Shaping a minibinder for an excisionase family DNA binding protein

The target is an excisionase family DNA binding domain-containing protein from Eubacteriales, and the sequence used here may be a single domain of it.

Target sequence: MKTVYDQITNGIGNDKENETRIPLNEKRLLAIPEFQLYASIGRNNALKLAKESGAEIRIGRRLLIDRVKFDEWCSSQC

The site is mostly helical, with a short loop in the middle and the target's C-terminal end along one side. The binder is a helical miniprotein of 76 residues.

Starting binder: SLAEEAILRRKFKIHIILTLTLLKEEGEKKKAEKVKKIVRKDLDKYVLIYKNAGVNKDNKDNKDAAKLAKAILKNQ

Folding the sequences together gives this model.
């Protein structure tokens, strides 16, 4: 059984950014704190890019980010 | 390794996009387009510049984005 602290991160080398059970680069739907770790950016800029990318998904009161859509949007921008 | 390189390139892409977004918000649309075009011509060069620049928290994100834009414009 893995703890939150046993999950991989999306940094370089020995990654500690992702403390979840599923690596963030393998999760399709990310909560904002998870997206911040995935992108290595602060909360305000995470919300900004989530909105700009159109990758936001609202399920009830939850705001989630579709990582696949976000990655596709990033590829279209550069 | 290939995995490490892929992670670095992903982070660079996200941070260059943030840089472009912030420049546009500051009214620097011409600078944003110039940075975008420069990066497109030689991605590998600017990924290396990014690697040396570092990236951090929200308040540092904006400062780091400004440094990245400056470094890219200087090294074209």
């Amino acid at each position: 059984m893995k703890t939150v602290y046993d999950q991989i991160t999306n940094g370089i080398g020995n990654d500690k950014e992702n403390e979840t059970r599923i690596p963030l680069n393998e999760k399709r739907l990310l909560a904002i704190p998870e997206f911040q770790l995935y992108a290595s950016i602060g909360r305000n800029n995470a919300l900004k890019l989530a909105k700009e990318s159109g990758a936001e998904i609202r399920i009830g009161r939850r705001l989630l980010i579709d990582r696949v859509k976000f990655d596709e949007w990033c590829s279209s921008q550069c | 390794s290939l995995a490490e390189e892929a992670i670095l390139r992903r982070k660079f892409k996200i941070h260059i996009i943030l840089t472009l977004t912030l420049l546009k918000e500051e009214g620097e649309k011409k600078k944003a387009e110039k940075v975008k075009k420069i990066v497109r011509k030689d991605l590998d060069k600017y990924v290396l510049i990014y690697k040396n620049a570092g990236v951090n928290k929200d308040n540092k994100d904006n400062k780091d984005a400004a440094k990245l834009a400056k470094a890219i414009l200087k090294n074209q």

At the start, the binder's first helix supplies most of the interface, running past target Y38 and A39, the target's S40 to G42 loop, and target N45, K48, L49 and E52. It also meets the target's F70 to C78 stretch. All structures and binding effects here are computed predictions, not measurements.

Each step makes one mutation in the reference, meaning the best design so far. Residues belong to the binder unless marked as the target's.

Judge the E25S variant: does predicted binding to the target drop? Yes, it drops. E25, in the first helix, lies against target K48 and forms a salt bridge with it. Serine keeps no lasting contact, and the hydrogen bond from T21 to target E52 also goes. A long, negative side chain probably suits this lysine in both reach and charge. The starting design remains the reference.

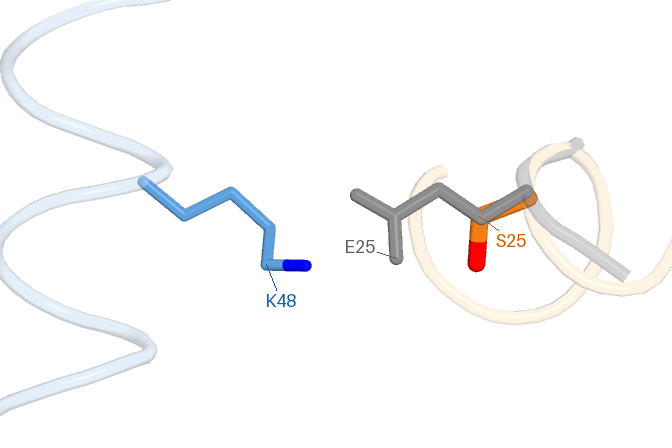
E25S beside target K48, with the old side chain in gray, the new one in orange and the target residue in blue. Each close-up shows one of several predicted models, with close polar atoms joined by dashes; the text counts only contacts that most of the models share.

After the I7E mutation, does predicted binding go down? No, it goes up instead. I7, in the first helix, rests on target G11, whereas glutamate finds no steady partner. The binder shifts on the target, and H15 comes to rest against target S40. The gain may come from this repositioning, since the glutamate's own contacts do not explain it. I7E is carried forward.

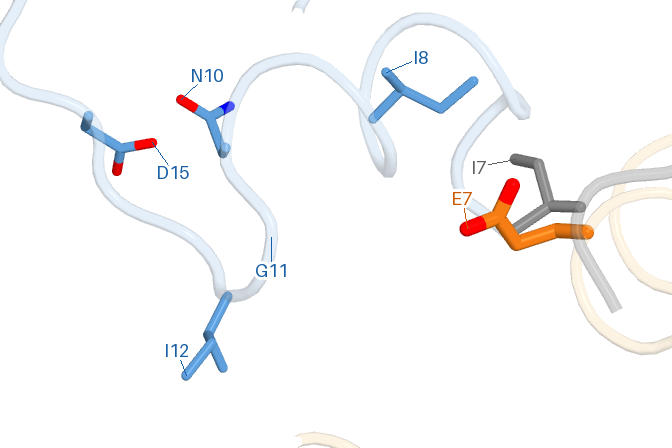
I7E with target I8, N10, G11, I12 and D15.

Is there any binding benefit from L43F? No benefit and no harm are predicted. Neither leucine nor the larger phenylalanine makes steady contact with the target from this third-helix position, so the ring seems to have little to act on. L43 stays.

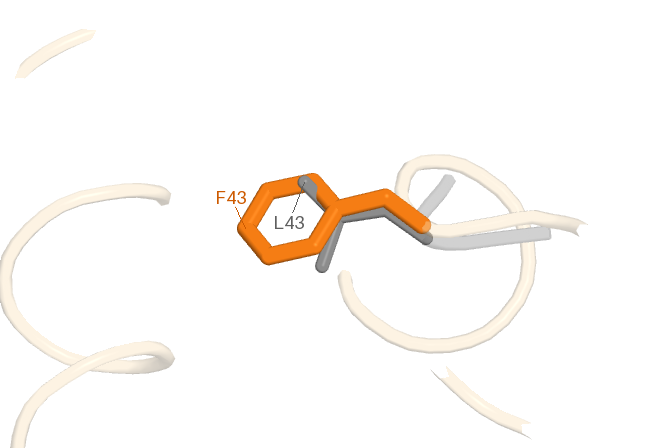
L43F, with no target residue near enough to draw.

Judge the I17S variant: does modelled binding drop? No, it climbs. I17, in the first helix, lies against target W73, C74, Q77 and C78, and serine keeps only target W73 and Q77. Elsewhere, K13 gains a hydrogen bond to target S75, T21 meets target L49 and K36 meets target Q77, although H15 lets go of target S40 and T21 loses its hydrogen bond to target E52. A smaller side chain may let its neighbors settle around the target's C-terminal end. I17S joins I7E in the reference.

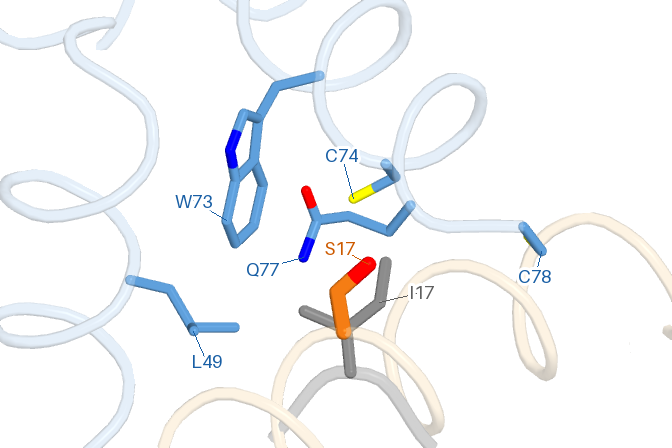
I17S with target L49, W73, C74, Q77 and C78.

After the T21D mutation, does computed binding go down? Yes, by a large margin. T21, in the first helix, fits against target K48, L49 and E52. Aspartate keeps the contact with target L49 but places a negative charge close to target E52. Repulsion is the likely cause, perhaps with the added cost of holding a charge against a leucine. Despite some new contacts elsewhere, the hydrogen bonds from K11 to target S40 and K13 to target S75 are also lost. T21 stays.

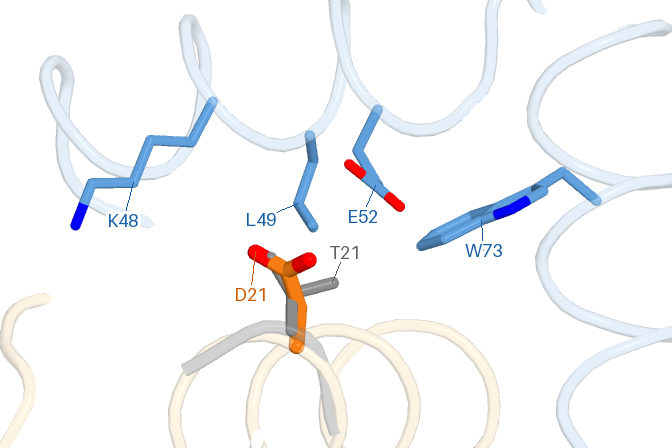
T21D among target K48, L49, E52 and W73.

Is there any binding benefit from L18Y? None, it is a predicted liability. L18, in the first helix, sits against target N45 and L49. Tyrosine keeps both and adds a hydrogen bond to target N45, while D61 loses its hold on target I41, G42 and N45. The bulky ring may crowd this region, costing more than a new hydrogen bond returns. The reference keeps L18.

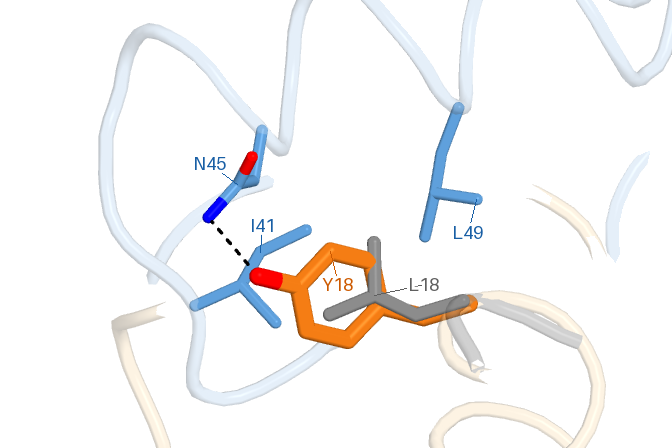
L18Y with target I41, N45 and L49.

Judge the N62L variant: does predicted binding drop? No, it holds steady. N62, in the fourth helix, forms a hydrogen bond with target N45, which leucine only grazes. T21 slips off target K48 and L49, while H15 regains its bond to the backbone of target S40. The asparagine's bond appears dispensable or readily offset. The reference is unchanged.

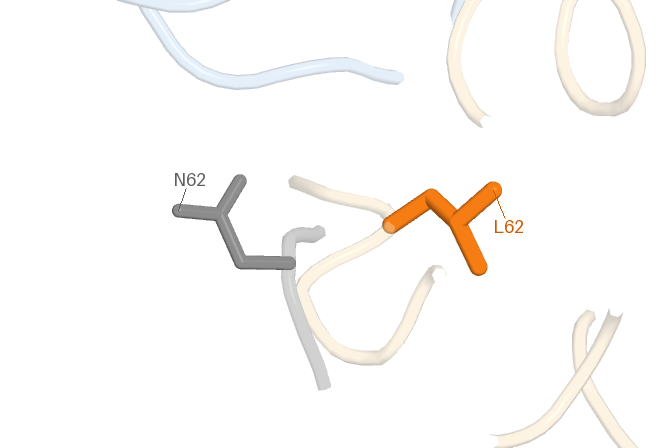
N62L, with the old binder overlaid on the new pose and no target residue near enough to draw.

After the L22I mutation, does modelled binding go down? No, it stays level. L22, in the first helix, only brushes target N45 and K48, and isoleucine brushes target K48 alone. The bond from N62 to target N45 disappears, again without evident cost. This position seems peripheral enough to accept either shape, and L22 stays.

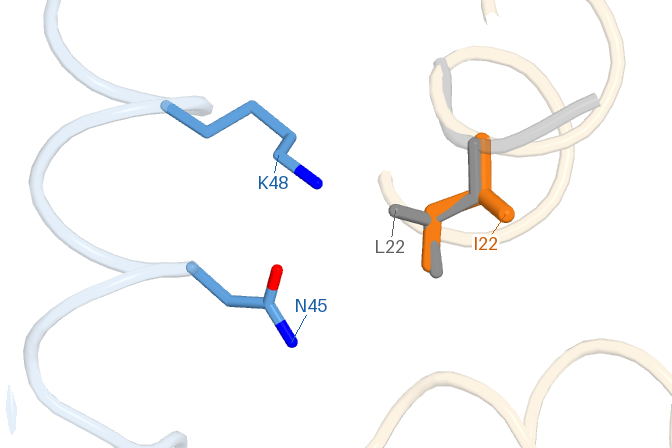
L22I near target N45 and K48.

Does K13R bring any binding benefit? The prediction shows neither gain nor loss. K13, in the first helix, forms a hydrogen bond with target S75 and leans on target C78. Arginine only skims target C74 and S75, but V39 now meets target C78 and R40 bonds to the backbone of target Q77. These exchanges may cancel out. K13 is retained.

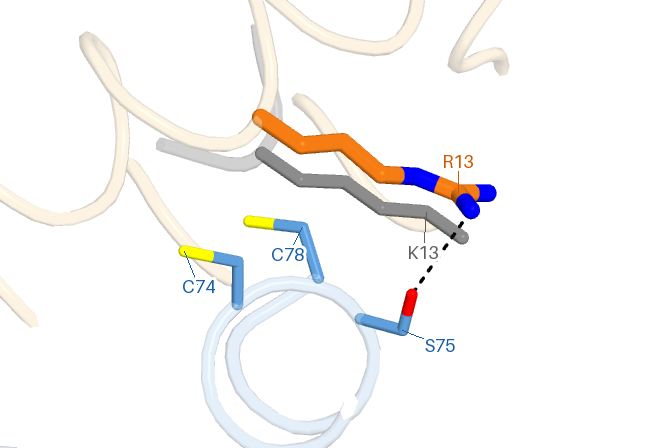
K13R with target C74, S75 and C78.

Judge the D61L variant: does computed binding drop? No, it holds steady. From a binder loop, D61 rests on target I41 and forms hydrogen bonds with target N45 and the backbone of target G42. Leucine keeps only the contact with target I41. Polar groups give up bonds to water when they pair, which may explain why the lost bonds are worth little overall. The mutation is not kept.

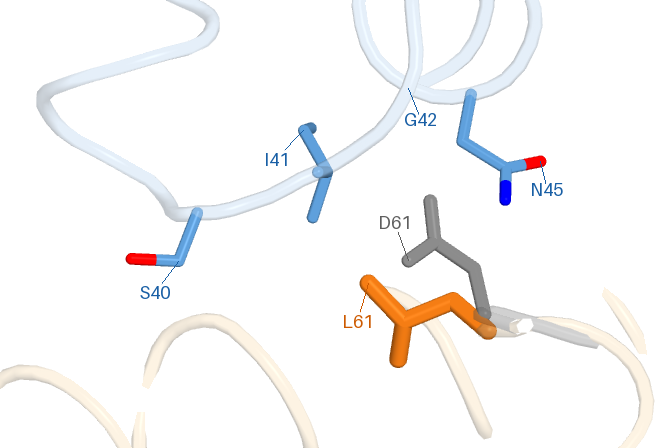
D61L with target S40, I41, G42 and N45.

After the D61Y mutation, does predicted binding go down? No, it stays level. Tyrosine gives up the aspartate's hydrogen bonds and its contact with target I41, leaving only a light touch on target N45. Together with D61L, this suggests that position 61 contributes little, and that losing its contacts is not enough to explain the L18Y result. D61 stays.

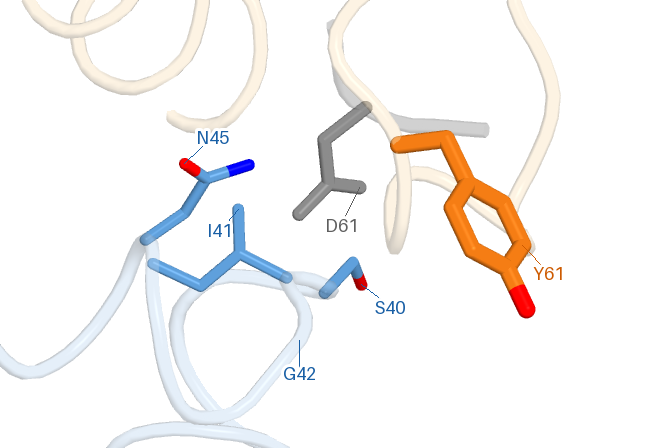
D61Y with target S40, I41, G42 and N45.

Is there any binding benefit from R40D? No benefit is predicted, and no harm. R40, in the second helix, bonds to the backbone of target S76 and lies against target C78, while aspartate hardly reaches target Q77 and C78. K13 and K36 also lose contacts at this end, but gains by I14, H15 and L22 elsewhere may compensate. The reference keeps R40.

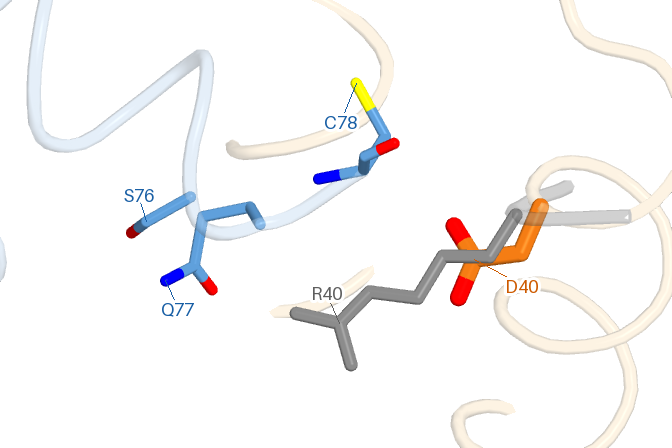
R40D near target S76, Q77 and C78.

Judge the L18V variant: does modelled binding drop? No, it holds steady. Valine meets target N45 and L49 just as leucine does, with some reshuffling of the surrounding contacts. Set beside L18Y, this suggests that the position accepts a smaller aliphatic side chain more readily than a large aromatic one. L18 remains.

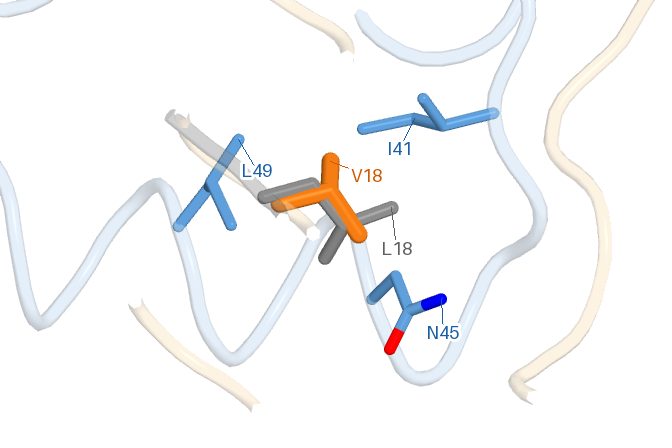
L18V with target I41, N45 and L49.

After the I16Y mutation, does computed binding go down? No, it stays level. I16, in the first helix, touches target C78. Tyrosine keeps that contact, lies against target Q77 and bonds to its backbone. S17, L20 and R40 form new interactions with the same glutamine, while T21 leaves target K48. The richer contacts do not explain the level result, and I16 stays.

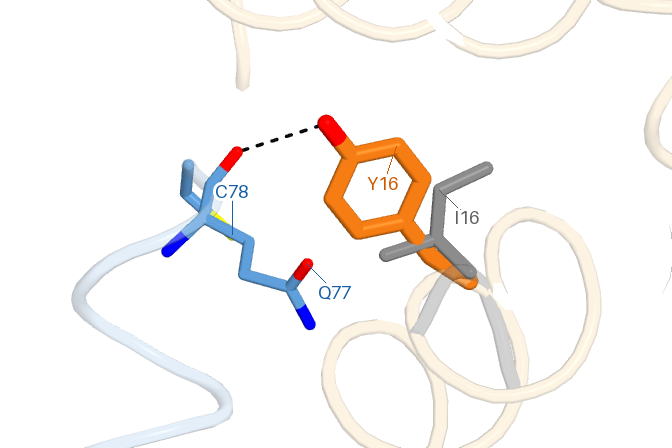
I16Y beside target Q77 and C78.

Is there any binding benefit from K60F? Yes, a predicted benefit. K60, in a binder loop, has no stable contact, whereas the backbone of F60 forms a hydrogen bond with the backbone of target S40. H15 also bonds to that serine's backbone as K11 releases the residue. I14 gains target Y38, S17 gains target C74, and T21 leaves target L49. Since the ring itself has no steady target partner, it may act by favoring a different loop shape. K60F enters the reference.

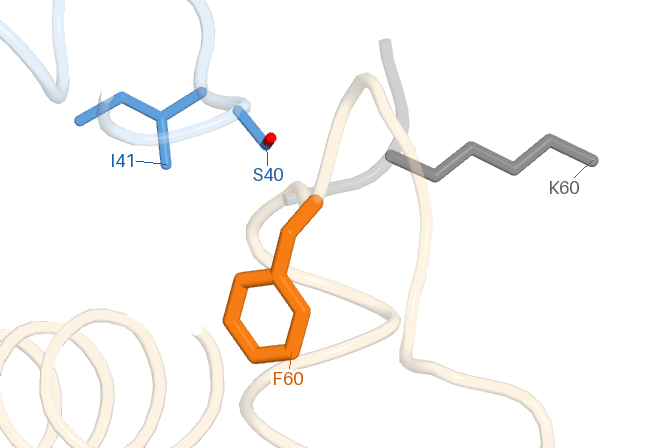
K60F with target S40 and I41, the old binder overlaid on the new pose.

Judge the D58L variant: does predicted binding drop? No, it holds steady. D58, in the same loop, rests on target V4, while leucine only brushes target S40 and I41. K11 returns to target S40. This looks like a trade of minor contacts, and D58 stays.

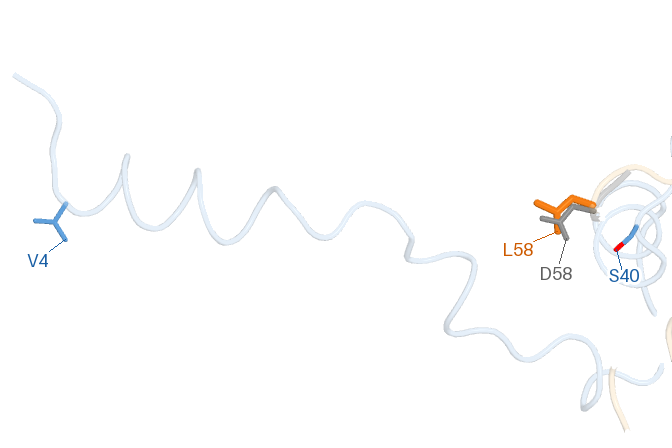
D58L with target V4 and S40.

The best design overall is I7E+I17S+K60F. It is predicted to bind far better than the start, and its interface is modelled with confidence. In this complex E7 lies against target Y5.

Final binder: SLAEEAELRRKFKIHISLTLTLLKEEGEKKKAEKVKKIVRKDLDKYVLIYKNAGVNKDNFDNKDAAKLAKAILKNQ

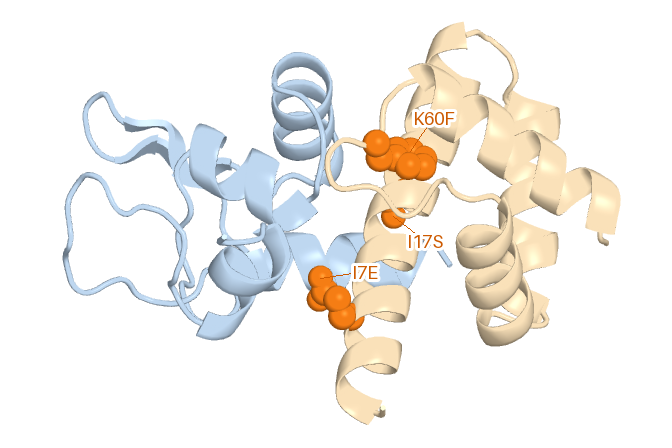
The whole final complex, with the target in pale blue, the binder in pale orange and the side chains that differ from the start as orange spheres.

For this target, the predictions favor an interface carried by the binder's first helix. R10 and H15 bond to the target backbone from Y38 to S40, and I14 nestles among target Y38, A39, F70 and C74, though no step tests these binder positions. Further along, the favored side chains are a small serine at 17 facing target W73, leucine or valine at 18 on target N45 and L49, an uncharged threonine at 21, and a glutamate at 25 that reaches target K48.

Glutamate at 7 and phenylalanine at 60 are also favored, possibly through their effects on pose and loop shape. Binder positions 13, 16, 22, 40, 43, 58, 61 and 62 tolerate the replacements tried, without predicted gain. The predictions argue against a bulky ring at 18, against giving up the salt bridge at 25, and most strongly against a negative charge at 21 beside target E52.